The target is a DUF6894 family protein from Methylobacterium, or possibly one domain of it. The site spans strands, loops and a helical stretch, and mixes hydrophobic side chains with many charged ones, mostly acidic. The binder is a 120-residue nanobody, numbered sequentially rather than by an antibody scheme. All structures here are computed, and every effect comes from a prediction model's interface score, not from measurement.

Target sequence: MARYFFDVIDGRTISDEVGLDLADLAALRREAMRLLPEIARDEMHNDDRDVQTLAIMVRDEAGQPIYTANLSYAGIWLRS

Starting nanobody: QVQLQESGGGLVQAGGSLRLSCAASGSDSRFYRYDWDRQAPGKQRELVATILGSSGARYADSVKGRFTISRDNAKNTVYLQMNSLKPEDTAVYYCNARDMSSSESAPEYWGQGTQVTVSS

The predicted pose of the binder on its target:
């Protein structure tokens, strides 16, 4: 078990000061991949922007980044 | 303008349970993060639980295994289920929401607090 911190990045950073104890790196990846689509879905429902990039940055207890997951989306008007 | 309103506090015996609620109303702002903080008399406010997105729960070590944070997006409500309460959990509990809008001074929104008292 080790503790990992999952920061959310959307132009700015919401830092995770608490962290989550996880058994291994596979669990870490699963958590990042679980969180990212949830946040993106909420963004698309509540934001009028057509272009956005979201990231999860995972840090270990030493503060070292060890994993990142990114998602980008774009909506495009096809008439002028 | 976002408003947060806590409820569910009260007096409970040690070993008991309470469920706090935090209802968000006002503007349709997105919040990546909700927190529950608490402040006991004569002590500094401390972070108790946080939720990232809809289900990314995190807990302070002092409450891990006893408290559960959850979120109901349909009701714009965040909950704190507090089990196995101890007298040390006596405090005013505050809900906080953080907005990651594109504004450089993105606001934190705080509720008024709800008192939780745990008797021995």

Each design adds mutations to the working design, meaning the best so far, and is compared with it.

The first is G53R+R98S. In the nanobody, Gly53 of CDR2 grazes the target's Glu38 and Ile39, and Arg98 of CDR3 grazes its Glu17. The pair is predicted to impair binding and is dropped. The model finds no reliable pose. Arginine may not fit where glycine lies against the helix, but either mutation could be responsible.

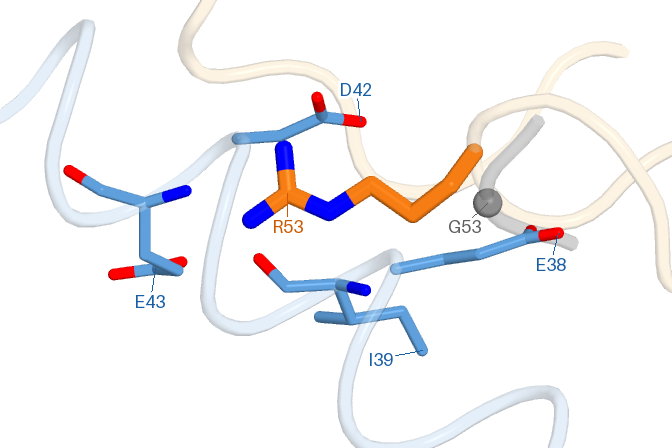
G53R laid onto the earlier pose near target Glu38, Ile39, Asp42 and Glu43, with the old side chain gray, the new one orange and target residues blue. Each close-up shows one of several predicted models, with close polar atoms joined by dashes; a bond that most other predictions lack is treated as absent in the text.

S54Q+R58F changes two CDR2 residues. The backbone of Ser54 hydrogen-bonds to the target's Glu38, while Arg58 forms salt bridges with target Asp16 and Glu31 and rests on Val18, Gly19 and Leu20. This is a predicted loss, again without a trustworthy pose. Phenylalanine cannot form salt bridges, which may matter, though glutamine's share is unknown.

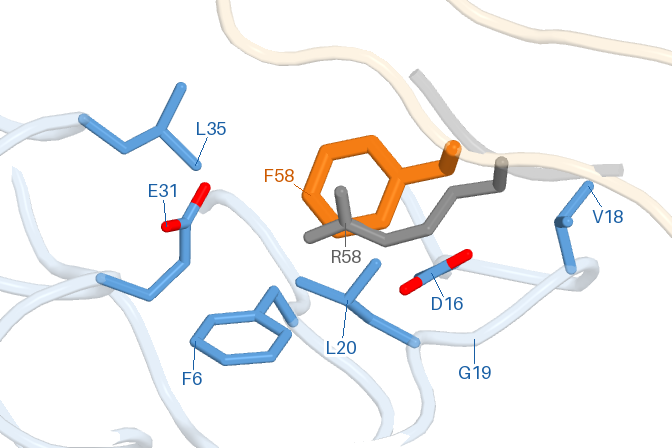
R58F with target Phe6, Asp16, Val18, Gly19, Leu20, Glu31 and Leu35.

A106N+P107G is in CDR3, where Ala106 brushes the target's Arg12 and Pro107 makes no consistent contact. It is predicted to improve binding and becomes the working design. Neither new residue touches more than the old one did, but the binder's Arg71 gains a salt bridge with target Asp42. Replacing rigid proline with glycine might let the loop settle differently; the local contacts offer no explanation.

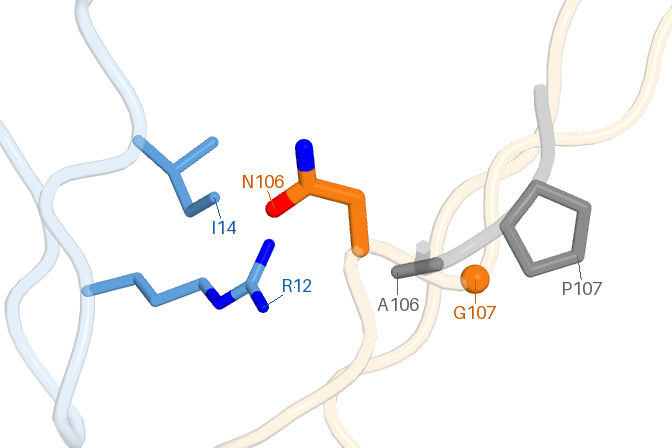
A106N+P107G with target Arg12 and Ile14.

Y32F removes the hydroxyl from a CDR1 ring that lies on the target's Val8, Ile14 and Ile39. The result is a large predicted gain, and it is kept. Phe32 contacts the same three residues, and the backbone of binder Asp28 adds a hydrogen bond to target His45. Burying a hydroxyl is costly unless it has a partner, so a plain aromatic ring probably suits this hydrophobic patch better.

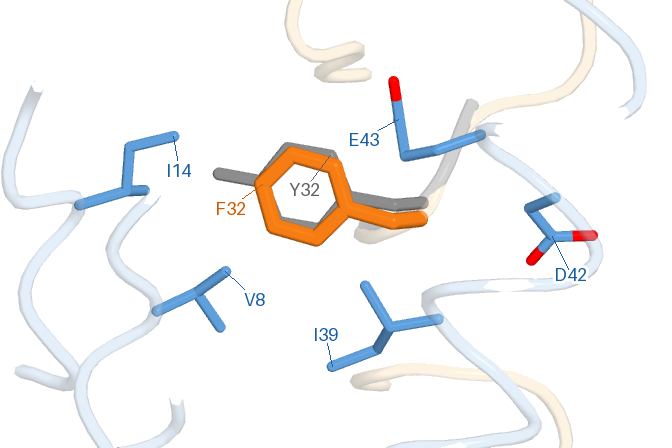
Y32F with target Val8, Ile14, Ile39, Asp42 and Glu43.

In A57I+R98K, Ala57 of CDR2 is only just in contact with the target's Leu20, and Arg98 by now leans on its Ile14. The design is superior by the score and is carried forward. Both new side chains make only glancing contact, but the pose shifts. Binder Arg33 gains a salt bridge to target Asp16, Thr50 meets target Val18, and Leu52 meets target Phe6. Meanwhile the Asp28 hydrogen bond goes, as does a salt bridge from binder Arg30 to target Asp42. The benefit seems to come from this reseating, and neither mutation can be credited alone.

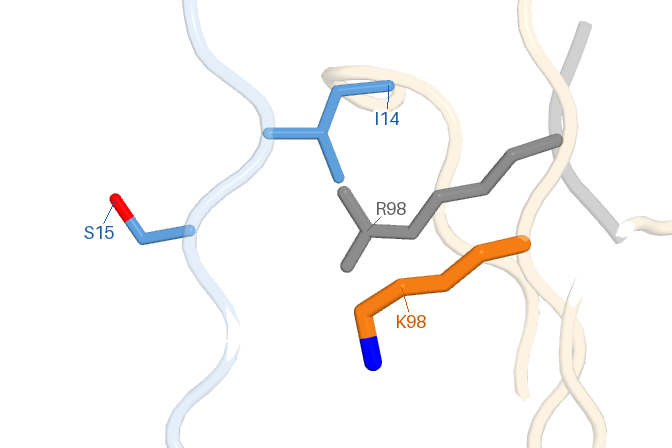
R98K with target Ile14 and Ser15.

R33K swaps the CDR1 arginine paired with the target's Asp16 for another positive residue. It is predicted to impair binding severely, so arginine stays. Lys33 lies on target Ile14 instead of making the salt bridge. The nanobody moves, and although its Arg30 regains target Asp42, its Phe32, Thr50 and Leu52 lose target Val8, Val18 and Phe6, respectively. Charge alone is evidently insufficient: arginine's reach and broad hydrogen-bonding tip probably help hold the pose.

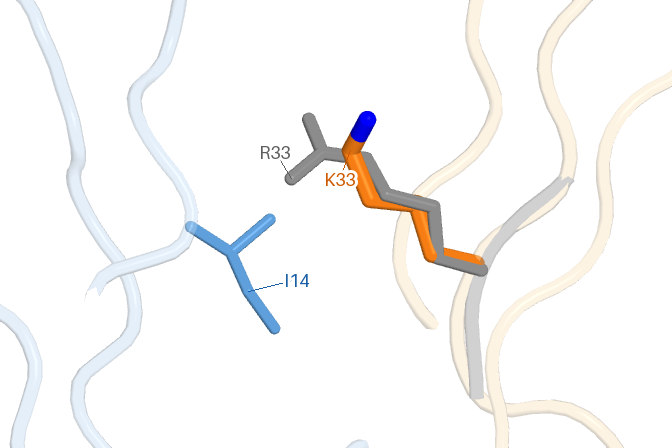
R33K beside target Ile14, with the old binder laid onto the new pose.

Next comes R30T+G56D. Arg30 in CDR1 sits against the target's Asp42, and Gly56 in CDR2 skims its Leu20 and Glu31. The predicted loss is large, and no dependable pose emerges. Removing a positive charge and adding a negative one, each near a target carboxylate, are both plausible causes.

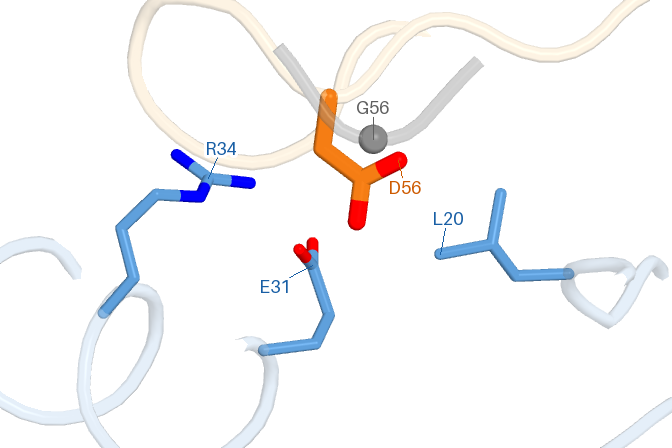
G56D with target Leu20, Glu31 and Arg34.

R33Y+L52N replaces the partner of the target's Asp16 together with a CDR2 leucine nestled against target Phe6, Leu20 and Leu35. This is predicted to be very damaging, and the model cannot place the nanobody with confidence. Tyrosine gives up the charge pair and asparagine brings a polar amide to a greasy surface, so both may contribute.

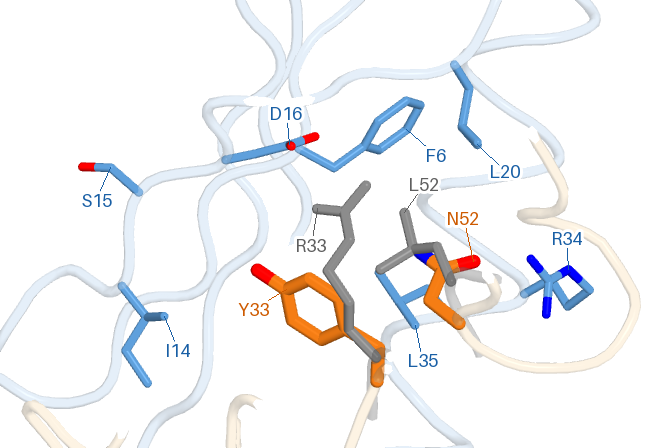
R33Y+L52N laid onto the earlier pose, with target Phe6, Ile14, Ser15, Asp16, Leu20, Arg34 and Leu35.

D99S+S101R alters two CDR3 residues with only faint contacts, Asp99 to the target's Ile14 and Ser101 to its Glu43. The pair is predicted to be advantageous and joins the working design. Ser99 remains marginal, while Arg101 lies along target Asn46 and hydrogen-bonds to its backbone. Further along the loop, the backbones of Ser102 and Glu104 bond to target Arg12, and Asn106 reaches target Ile14. Losing an acid and gaining a base should suit this acidic surface, though the two effects cannot be separated.

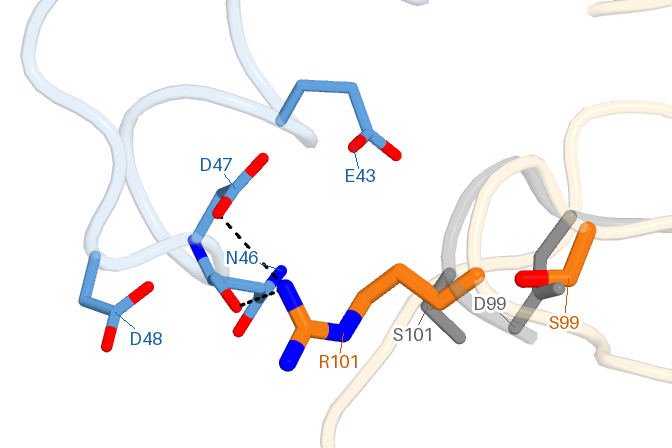
D99S+S101R with target Glu43, Asn46, Asp47 and Asp48.

E104N changes a CDR3 residue whose backbone hydrogen-bonds to the target's Arg12. It is predicted to be tolerated, with no real gain, so glutamate is retained. Asn104 makes the same bond, as one might expect when the contact does not involve the side chain.

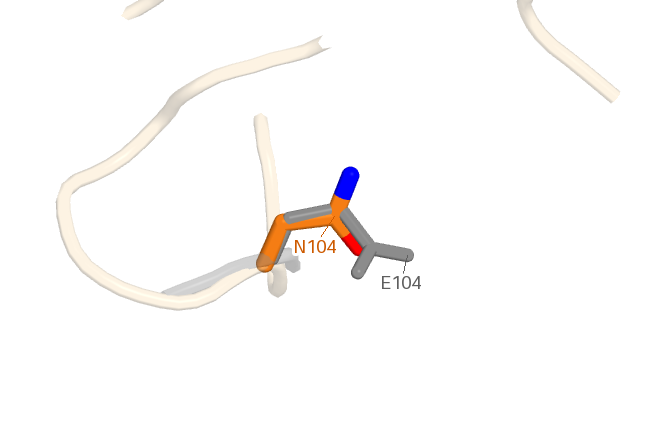
E104N, with no target residue close enough to be drawn.

F32N+M100N takes the ring lying on the target's Val8, Ile14 and Ile39, and a CDR3 methionine touching target Val8, Asp10, Ile39 and Glu43, and makes both asparagine. The design is far inferior by the score and is discarded. Asn32 hydrogen-bonds to target Glu43, and Asn100 to the backbone of target Val8 and Arg12. The pose shifts, separating binder Arg33 from target Asp16 and binder Leu52 from target Phe6. The new hydrogen bonds apparently cannot make up for the lost hydrophobic cover.

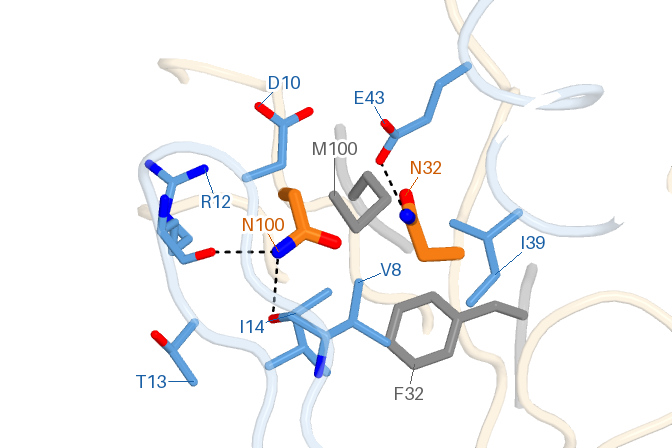
F32N+M100N with target Val8, Asp10, Arg12, Thr13, Ile14, Ile39 and Glu43.

Both positions in S29N+R101K face the target's Asn46: Ser29 of CDR1 touches it lightly, and Arg101 bonds to its backbone. The predicted effect is neutral, and the working design stands. Asn29 has no lasting contact, and Lys101 only brushes target Glu43, Asn46 and Asp47. This suggests that the Arg101 hydrogen bond is dispensable, perhaps because a positive charge is enough there.

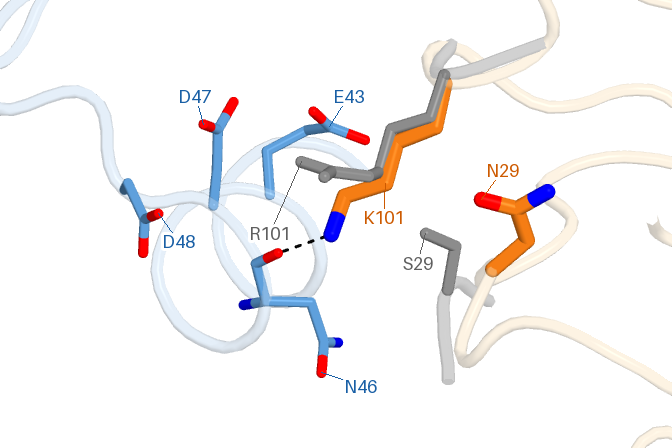
S29N+R101K with target Glu43, Asn46, Asp47 and Asp48.

R30K+R58G replaces two arginines. Arg30 now has its salt bridge to the target's Asp42, close to target Arg41. Arg58 lies across target Arg3, Leu20 and Asp21, hydrogen-bonding to the backbone of Val18 and Gly19. A heavy predicted loss follows. Lys30 and Gly58 keep only slight contacts, binder Leu52 leaves target Leu20, and the hydrogen bonds from binder Arg101 and Glu104 disappear. Weakening two separate attachment points probably loosens the whole interface.

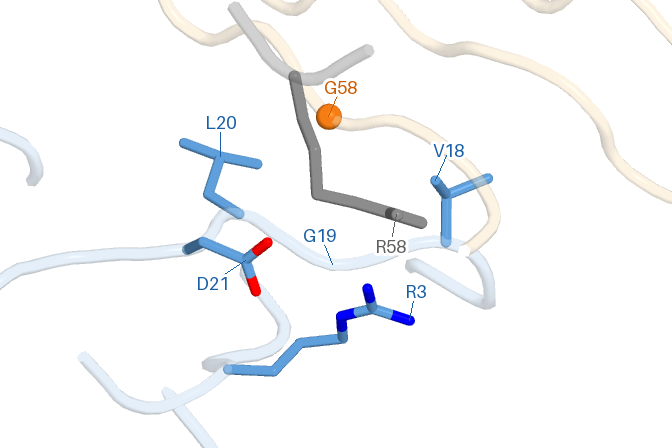
R58G with target Arg3, Val18, Gly19, Leu20 and Asp21.

R33K+G56Y again replaces the arginine paired with the target's Asp16, along with the glycine skimming target Leu20 and Glu31. It is predicted to impair binding greatly. Tyr56 looks well connected, contacting target Phe6, Asp16, Leu20 and Leu35 and hydrogen-bonding to Asp16 and the Gly19 backbone. But Lys33 has no salt bridge, the pose moves, and binder Leu52 loses target Phe6 and Leu20. Since R33K alone gives a large predicted loss, all we learn about tyrosine is that it fails to rescue it.

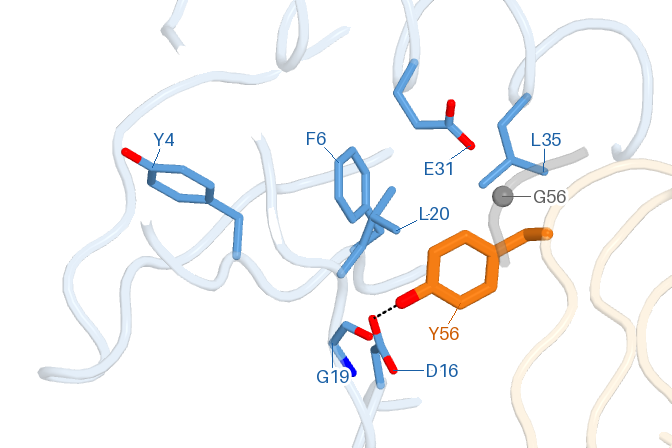
G56Y with target Tyr4, Phe6, Asp16, Gly19, Leu20, Glu31 and Leu35.

R58K+S102K puts lysines in place of Arg58, which bonds to the backbone of the target's Val18 and Gly19, and Ser102, whose own backbone bonds to target Arg12. The design is inferior by the score. Lys58 gains a salt bridge with target Asp21 but lacks those hydrogen bonds. Lys102 sits near target Arg12 and Arg49, and binder Glu104 and Asn106 lose their hydrogen bonds. Like-charge repulsion may be unsettling CDR3, though either lysine could account for the loss.

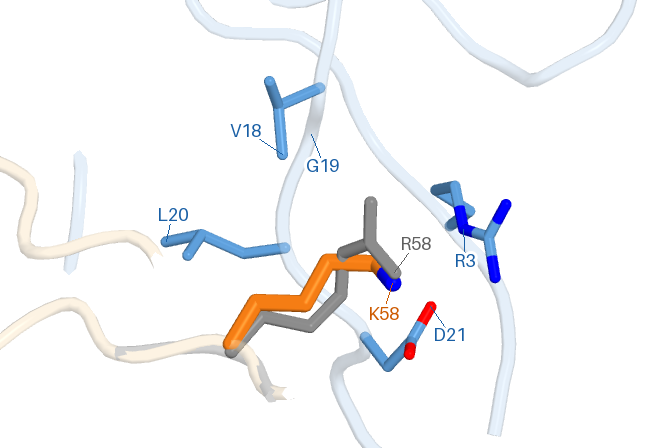
R58K with target Arg3, Val18, Gly19, Leu20 and Asp21.

L52I moves a branch point in the side chain that contacts the target's Phe6, Leu20 and Leu35. It is predicted to be damaging, so leucine stays. Ile52 keeps target Leu35 and picks up Ile39, but loses Phe6 and Leu20. The pose shifts and the salt bridge from binder Arg33 breaks. With size and hydrophobicity essentially unchanged, shape is the likely cause.

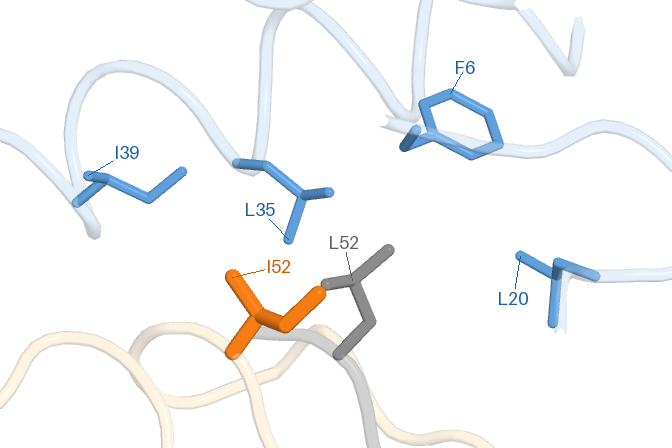
L52I with target Phe6, Leu20, Leu35 and Ile39.

The best design overall is the one reached with D99S+S101R, carrying Y32F+A57I+R98K+D99S+S101R+A106N+P107G. Its interface is modelled with confidence, and its predicted gain over the start is large.

Final nanobody: QVQLQESGGGLVQAGGSLRLSCAASGSDSRFFRYDWDRQAPGKQRELVATILGSSGIRYADSVKGRFTISRDNAKNTVYLQMNSLKPEDTAVYYCNAKSMRSSESNGEYWGQGTQVTVSS

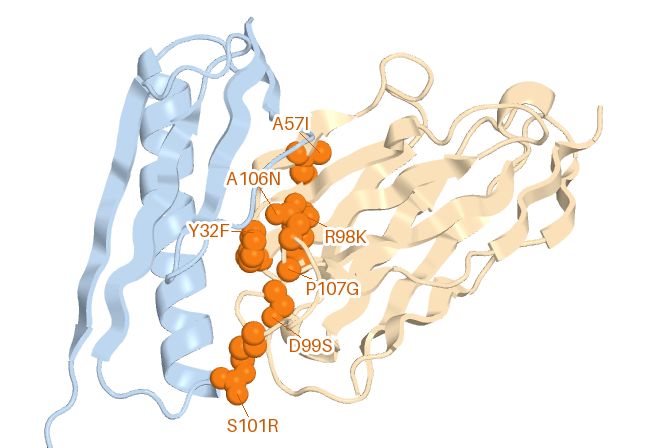
The final complex, with the target pale blue, the binder pale orange and side chains that differ from the start as orange spheres.

What the predictions favor for this target is a well-fitted hydrophobic center bordered by arginines. The clearest evidence, from single mutations, is for phenylalanine at binder position 32 over target Val8, Ile14 and Ile39, leucine at 52 against target Phe6, Leu20 and Leu35, and arginine at 33 paired with target Asp16. Paired mutations also support keeping Met100 beside Phe32, Arg30 at target Asp42, and Arg58 along the target's Val18 to Asp21 stretch. CDR3 adds backbone hydrogen bonds to target Arg12 and allows some freedom, with arginine or lysine at 101 and glutamate or asparagine at 104.

The predictions argue against polar groups in the hydrophobic center and against assuming that similar residues are interchangeable, particularly lysine at 33 or isoleucine at 52. Less certainly, they disfavor bulk at 53, an acid at 56 near target Glu31, and a positive charge at 102 near target Arg12 and Arg49.